Designing a nanobody against a bacterial Fe-S metabolism protein

Our starting design is a nanobody with this sequence: EVQLVESGGGLVQAGGSLRLSCAASGSISDALEVGWYRQAPGKQRVVVASIFVGGTIVYSNSVKGRFTISRDNAKNTVYLQMNSLKPEDTAVYYCWLDILGGLEYWGQGTQVTVSS

Its target is a bacterial Fe-S metabolism associated domain-containing protein: MSDIRNKMEELKNEFSIFDDPREKYIYLVDIAKKSPGVNPADQNDNNKVYGCTSQAWILCEEGSDKTYNFHTDSDAMIVKGLLFILQRLFNGHNKKEILSINGDNILKEIGLGDSISSQRTNGFGAAIHKIQNELVV

Structure prediction before any mutation:
């Protein structure tokens, strides 16, 4: 399985096709359309991401091999796209691998750092903090 | 730098209609996203409808089929046509736009109250 750094490089390559920030934004919407989301029953307070300007949820499932699989959703399409990227990056990894990632750098490293508003980047950070805090517990 | 002013809110009976307008002080033609959020008393602000660069339009499930978002770039104005209003639609409605991936602007909001 690719490490998280390899997945980040793959995403960077996907976004590098576009010179225009507007095209990167359109691609992010296309990513969001591919997300299956989260069943309404799992859109509850335990799974909710606080600190976002929109509603967002992350469902965390631990496998028998101590790897994690996340399911994500949001009522805002851009946030849904960002969370699906986060889901792609962390799925199939163990606690140590996920906790080793500095969430503050992810968007910049995949080529979206200047394409997404500060409120959306703060919401993305809140989602990463929720994941990492739950794994420490 | 860009100011957004919402109008068209008010009191309306269930089943009725309202049209919200959002006048921007600057051009909206290059916006990455324009849209409407709403906040009911004691609730989190939530998305209602958005128009994205590239032309995609998205509605929340609770308003789909009843609300229509549109824009007039020549007037720098975004609209929300709200039909078949329900008491659950009662909220402060905020216009919102995202320009150039780092410049977000919010209006002060307009109250919509739907009585049963």
């Amino acid at each position: 399985m690719s490490d998280i750094r390899n997945k980040m490089e793959e995403l960077k390559n996907e976004f590098s096709i576009f010179d225009d920030p507007r095209e990167k934004y359109i691609y992010l919407v296309d990513i969001a359309k591919k997300s299956p989301g989260v069943n309404p029953a799992d859109q509850n307070d335990n799974n909710k991401v606080y600190g976002c300007t929109s509603q967002a949820w992350i469902l965390c499932e631990e496998g028998s091999d101590k790897t994690y699989n996340f399911h994500t959703d949001s009522d805002a399409m851009i946030v849904k796209g960002l969370l699906f990227i986060l889901q792609r990056l962390f799925n199939g990894h163990n606690k140590k691998e996920i906790l080793s990632i500095n969430g503050d750098n992810i968007l910049k490293e995949i080529g979206l750092g200047d394409s997404i508003s500060s409120q959306r980047t703060n919401g993305f950070g809140a989602a990463i903090h929720k994941i990492q805090n739950e794994l420490v517990v | 730098e860009v100011q957004l002013v919402e109008s068209g809110g008010g009191l309306v009976q269930a089943g009725g209609s309202l049209r919200l307008s959002c006048a921007a002080s600057g051009s909206i033609s290059d916006a990455l996203e324009v849209g409407w959020y709403r906040q009911a008393p004691g609730k989190q602000r939530v998305v209602v409808a958005s128009i994205f660069v590239g032309g995609t339009i998205v509605y929340s499930n609770s308003v789909k089929g009843r609300f229509t978002i549109s824009r007039d770039n020549a007037k720098n104005t975004v609209y929300l046509q709200m039909n078949s209003l329900k008491p659950e639609d009662t909220a402060v409605y905020y216009c919102w736009l995202d320009i150039l991936g780092g410049l977000e602007y919010w209006g002060q909001g307009t109250q919509v109250t739907v009585s049963s």

Every structure and every change in binding here is predicted, not measured. Numbering runs sequentially along each chain, following no antibody scheme, and residues belong to the binder unless marked as the target's.

In CDR1, Asp30 forms a salt bridge with target Arg22, and Leu32 rests against target Arg22 and Tyr25. Glu33 hydrogen-bonds to that tyrosine and pairs with target Arg120. In CDR2, Phe52 and Val53 cover a largely hydrophobic patch that includes target Tyr25, Ile26, Val29, Met77 and Ile78. CDR3 reaches target Tyr25, Ser117, Gln119 and Arg120, and the framework adds further contacts. Each step mutates the best design so far, which we call the template.

1. Will the target be bound less tightly after S29D/V53Q? Yes, far less tightly, by prediction. Ser29 only grazes target Arg22, whereas Val53 nestles against target Arg22, Tyr25 and Ile26. A polar glutamine may suit that patch poorly, but the variant cannot be placed reliably, so its contacts are unknown.

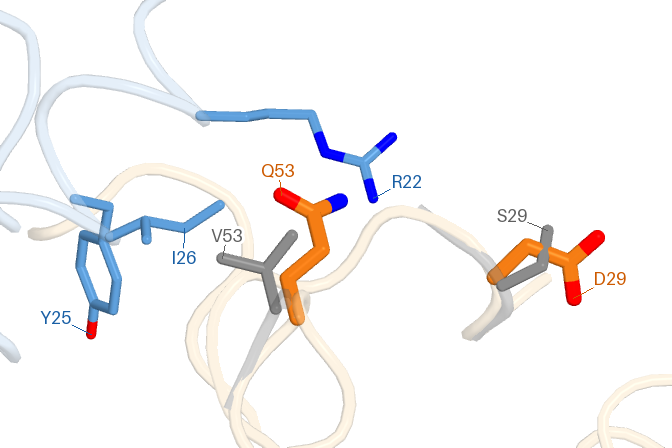
S29D/V53Q is overlaid on the template's pose near target Arg22, Tyr25 and Ile26, with old side chains gray, new ones orange and target residues blue. Throughout, dashed lines are the polar contacts of just the one model drawn; the discussion ignores those that don't recur across predictions.

2. Is the L32V/E33P/V53L variant a stronger or weaker binder than the template? Much weaker, the prediction says, with no dependable binding position. Proline cannot reproduce Glu33's bonds to target Tyr25 and Arg120. That is a plausible cause, though the hydrophobic side chains at 32 and 53 also change size.

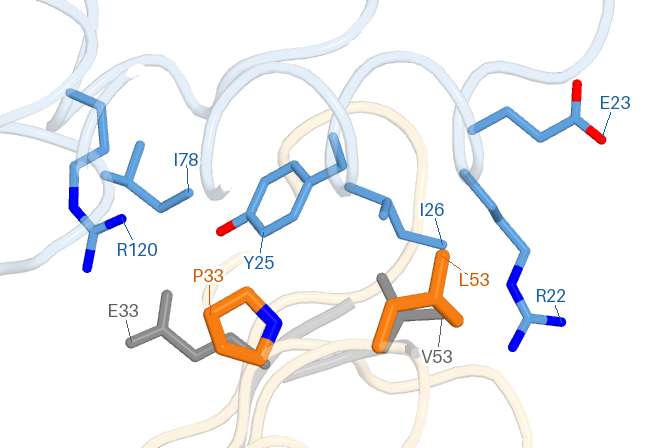
E33P and V53L are overlaid on the template's pose near target Arg22, Tyr25, Ile26 and Arg120.

3. Can you tell me whether V53Y/G54V makes this a weaker binder? Yes, it is predicted to be far weaker. Both positions lie by target Ile26, and both gain bulk. Crowding or lost glycine flexibility might be responsible, but the modelled complex is too uncertain to say.

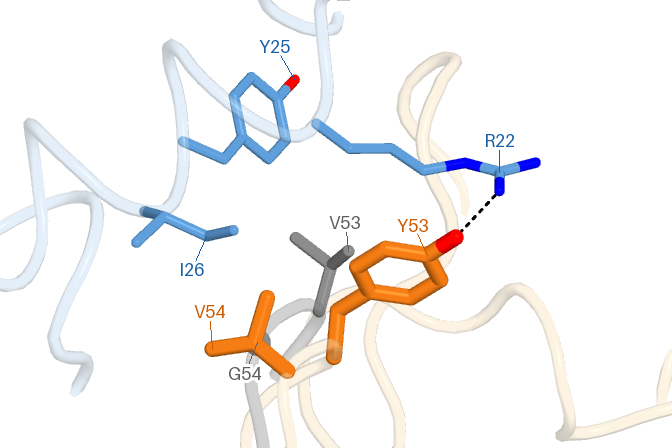
V53Y/G54V is shown with target Arg22, Tyr25 and Ile26.

4. Does the grip loosen after F52V/V53F/E104N? No, it is computed to be about equally tight. The smaller Val52 loses target Met77 and Ile78, Phe53 loses target Tyr25, and Asn104 hydrogen-bonds to target Gln119 instead of Ser117. New contacts, from Asp30 to target Arg22 and Val58 to target Met77, may compensate. The template stays.

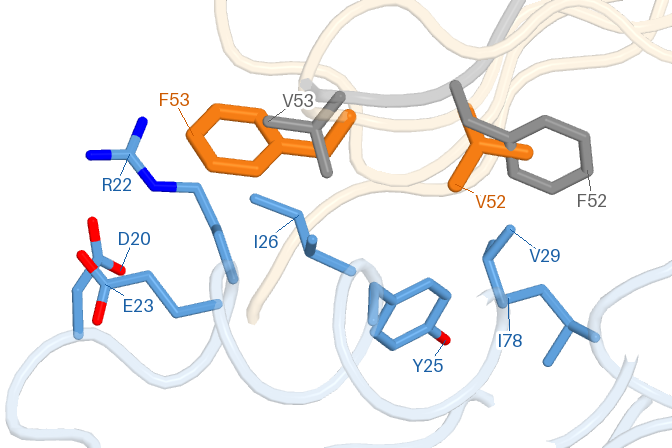
F52V and V53F appear with target Arg22, Tyr25, Ile26, Val29 and Ile78.

5. Is L32W/D98E/G101A stronger or weaker than the template? Far weaker, by prediction. Every mutation enlarges a residue: Leu32 beside target Arg22, Asp98 hydrogen-bonded to target Tyr25, and Gly101 skimming target Asp114. Space may be short, although no trustworthy arrangement emerges to show it.

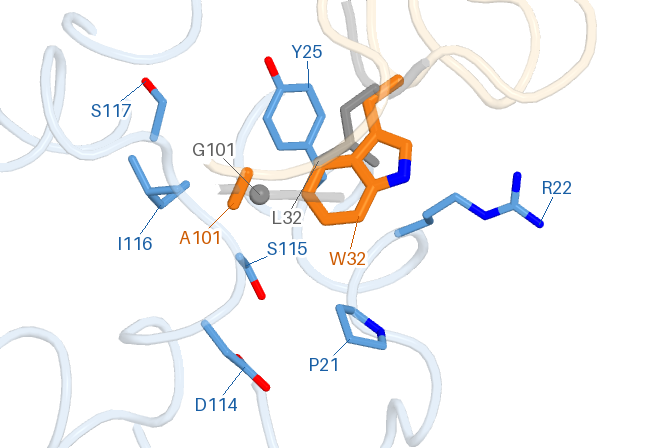
L32W and G101A are drawn with target Pro21, Arg22, Tyr25 and Asp114.

6. Would you say that L32I/G101S weakens binding? It does not; predicted binding is roughly equivalent, and neither mutation is kept. Isoleucine, similar to leucine in size and character, still meets target Arg22 and Tyr25, while Ser101 finds no lasting partner. Glu33 and Asp98 lose their hydrogen bonds to target Tyr25, perhaps offset by a new salt bridge from Asp98 to target Arg120.

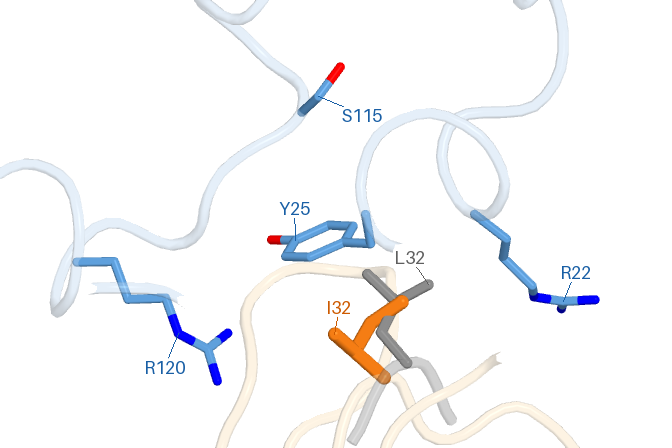
L32I is shown with target Arg22, Tyr25, Ser115 and Arg120.

7. Will the target be held less tightly after V58D/E104D? No, far more tightly, in the prediction, and this becomes the template. Asp58 settles against target Met77, which valine hardly reached, and Asp30 nestles against target Arg22. The shorter Asp104 still touches target Ser117 but gives up that hydrogen bond and its contact with target Gln119. These contacts do not readily explain so large a gain, and neither mutation can be credited alone.

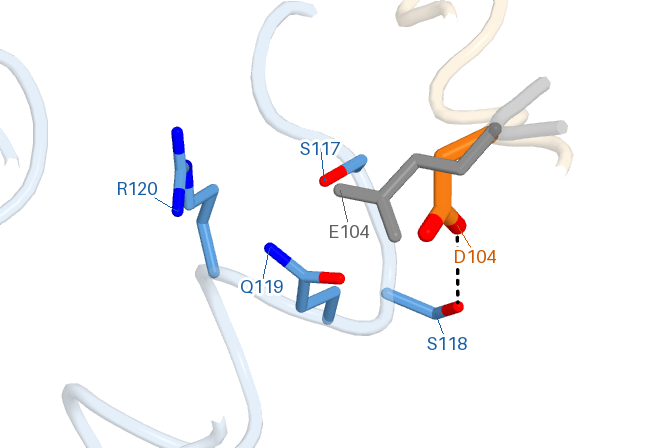
E104D appears with target Ser117, Ser118, Gln119 and Arg120.

8. Is F52L/V53I a stronger or weaker binder than this new template? Weaker, as computed. Leu52 retains target Val29, Met77 and Ile78, and Ile53 retains valine's partners. Only the snug fit of Asp30 against target Arg22 is lost, so the contacts explain little.

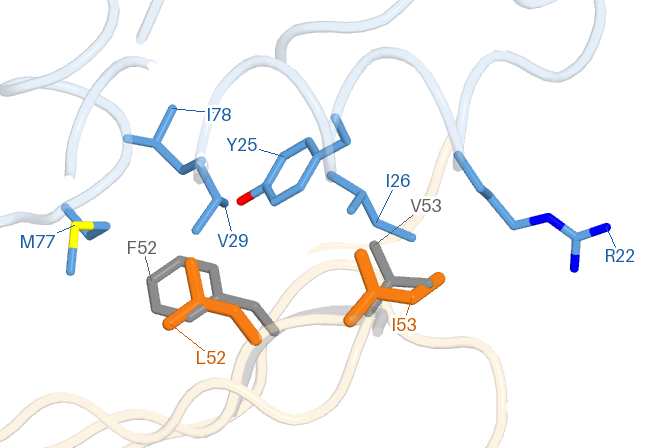
F52L/V53I is drawn with target Tyr25, Ile26, Val29, Met77 and Ile78.

9. Might D30S/G101P make the binder weaker? Yes, it is predicted to be weaker. Pro101 gains contact with target Pro21, Asp114 and Ser115, where glycine offered almost nothing. However, neutral Ser30 forfeits the salt bridge to target Arg22, and Leu100 leaves target Pro21. Those losses may outweigh the gain.

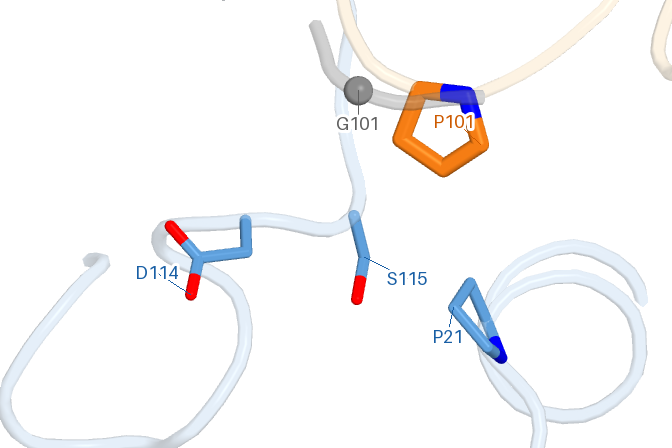
G101P is shown with target Pro21, Asp114 and Ser115.

10. Will binding be less tight after F52L/G54D/D98M? No, it is modelled as about equally tight, and the template stands. Leu52 keeps phenylalanine's partners, Asp54 adds a salt bridge to target Lys33, and Met98 trades a hydrogen bond to target Tyr25 for contact with target Tyr25 and Ser117. Framework hydrogen bonds to target Arg120 and Lys48 disappear as one forms to target Thr53, so gains and losses may cancel.

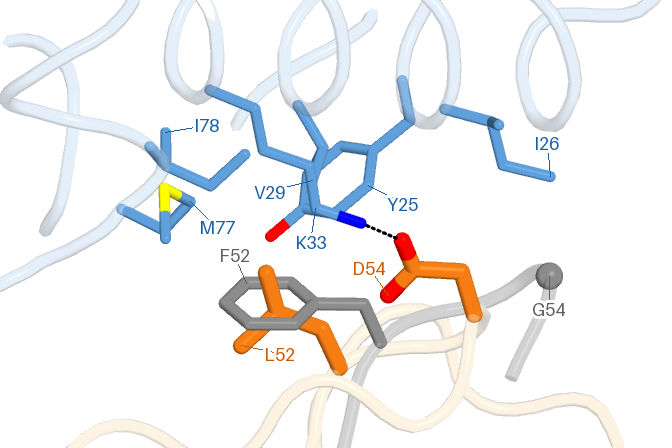
F52L and G54D appear with target Val29, Lys33, Met77 and Ile78.

11. Does L32F/D58T bind more strongly or more weakly than the template? Much more weakly, by prediction. Phe32 adds target Pro21 to leucine's contacts, but Leu100 loses that same proline, which suggests competition for space. Thr58 still meets target Met77, now without a charge, and Gln44 loses its hydrogen bond to the backbone of target Ser54. Either mutation could be responsible.

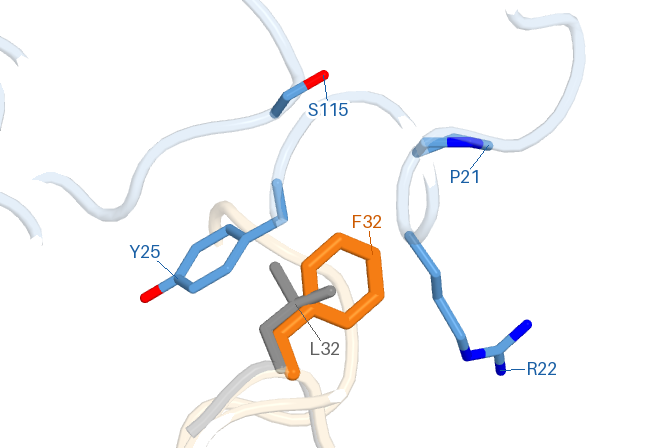
L32F is drawn with target Pro21, Arg22, Tyr25 and Ser115.

12. Can you tell me whether V53I/G102I weakens the binder? Yes, computed binding is weaker. Ile53 loses valine's contact with target Tyr25, and Ile102, like glycine, merely brushes the target. Gly101 gains a backbone hydrogen bond to target Ser117, but Asp98 loses its bond to target Tyr25 and Leu100 leaves target Pro21, hinting that added bulk rearranges CDR3.

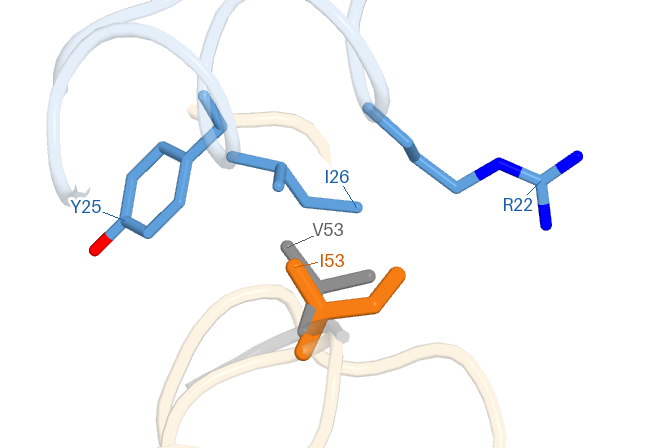
V53I is shown with target Arg22, Tyr25 and Ile26.

13. Will the target be bound less tightly after D30R/V53I? Yes, far less tightly, the prediction says. Arg30 puts a positive charge beside target Arg22, probably turning attraction into repulsion. Ile53 also loses target Tyr25 and Ile26, so charge may not be the whole story.

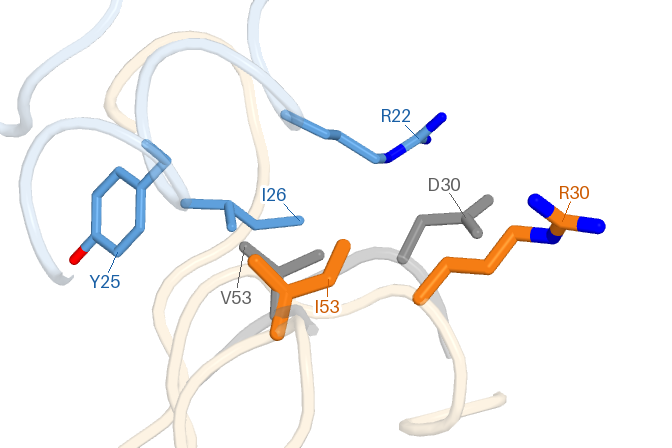
D30R/V53I appears with target Arg22, Tyr25 and Ile26.

14. Is F52L/V53I/G54D stronger or weaker than the template? Stronger, by prediction, and all three mutations are carried forward. Leu52 and Ile53 cover the hydrophobic patch, while Asp54 pairs with target Lys33, as glycine could not. Val47 gains a backbone hydrogen bond to target Thr53, although Asp30 releases target Arg22 and Tyr37 loses its bond to target Arg120. Only G54D separates this variant from step 8, so it earns the credit here, probably through its salt bridge. Context matters, since with different companions in step 10 it brings no net gain.

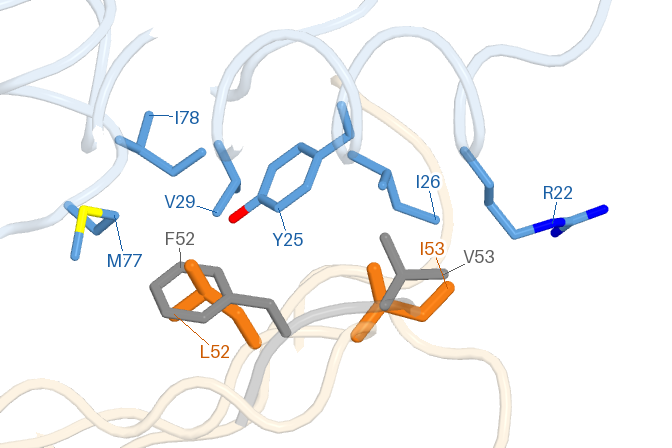
F52L and V53I are drawn with target Tyr25, Ile26, Val29, Met77 and Ile78.

15. Would you expect L32R/G102N to weaken binding? It does, and the predicted drop is large. Arg32 keeps leucine's partners and hydrogen-bonds to the backbone of target Ser115, and Asp30 regains its salt bridge. Yet Leu52 and Ile53 both lose target Tyr25, and Asn102 lacks even glycine's faint contacts. A positive charge near target Arg22 may also be unwelcome.

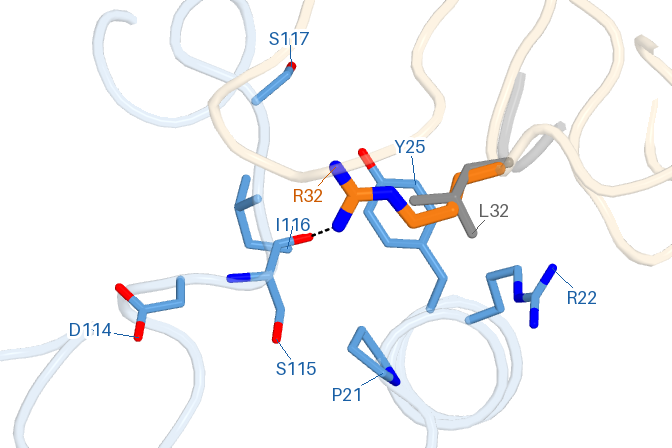
L32R is shown with target Pro21, Arg22, Tyr25 and Ser115.

16. Does the hold slacken after S50I/D54H? Yes, greatly, as modelled. Isoleucine lacks the hydroxyl that lets Ser50 hydrogen-bond to target Arg120, and His54 leans on target Ile26 instead of pairing with target Lys33. Leu52 and Ile53 also slip off target Tyr25. Either lost polar interaction could contribute.

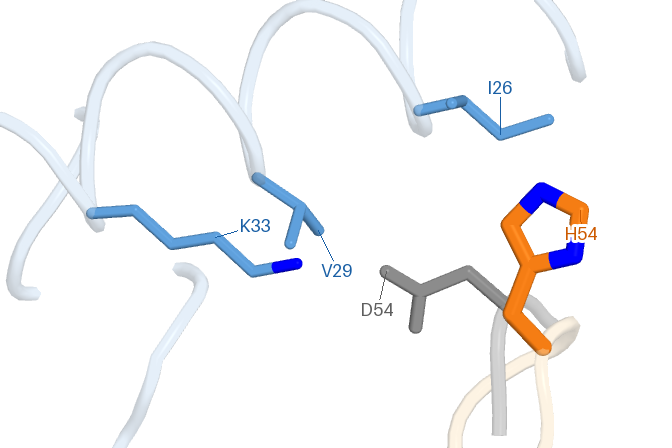
D54H appears with target Ile26, Val29 and Lys33.

17. Is L32Q/E33L a stronger or weaker binder than the template? Far weaker, by prediction, and where it sits is uncertain. Glutamine brings a polar group where Leu32 lay against target Arg22 and Tyr25, while Leu33 can neither hydrogen-bond to that tyrosine nor pair with target Arg120. Both positions seem to receive unsuitable chemistry.

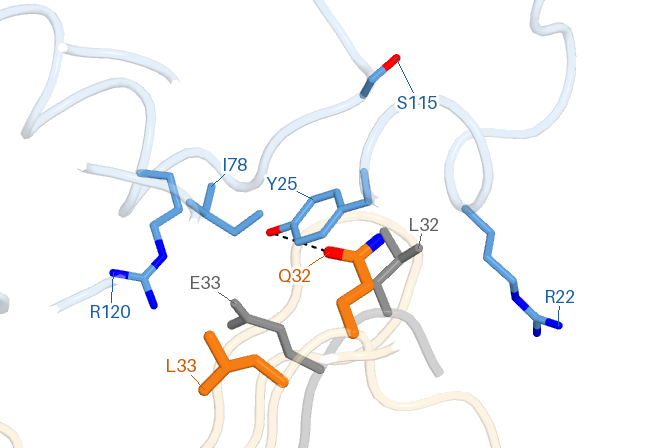
L32Q/E33L is drawn with target Arg22, Tyr25 and Arg120.

The best design overall comes from step 14, carries F52L/V53I/G54D/V58D/E104D, and is predicted to bind far better than the start: EVQLVESGGGLVQAGGSLRLSCAASGSISDALEVGWYRQAPGKQRVVVASILIDGTIDYSNSVKGRFTISRDNAKNTVYLQMNSLKPEDTAVYYCWLDILGGLDYWGQGTQVTVSS

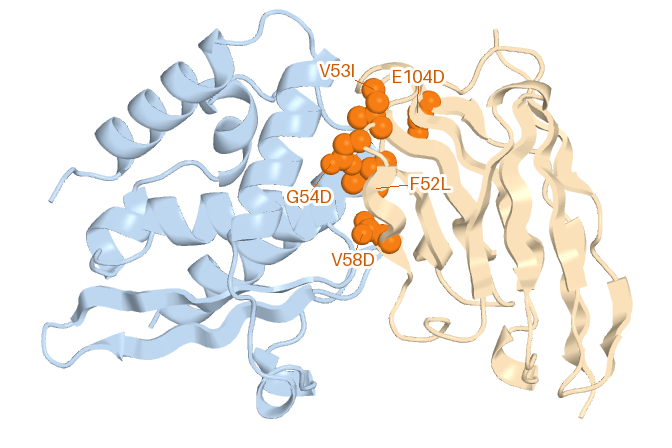
The whole final complex shows the target in pale blue and the binder in pale orange, with side chains that differ from the start as orange spheres.

So what does this target want? The predictions favor hydrophobic side chains at binder positions 52 and 53, covering target Tyr25, Ile26, Val29, Met77 and Ile78, with leucine or isoleucine at 32. Around that patch they favor partners for the target's positive charges: Asp54 for target Lys33, and Glu33 and Ser50 for target Arg120. Aspartates at 58 and 104 are favored as a pair, while the Asp30 salt bridge appears dispensable in the final design.

The predictions argue against arginine near target Arg22, aromatic or polar residues at 32, removing the acid at 33 or 54, and enlarging Gly102. Each warning comes from mutations made in combination, so each remains an inference.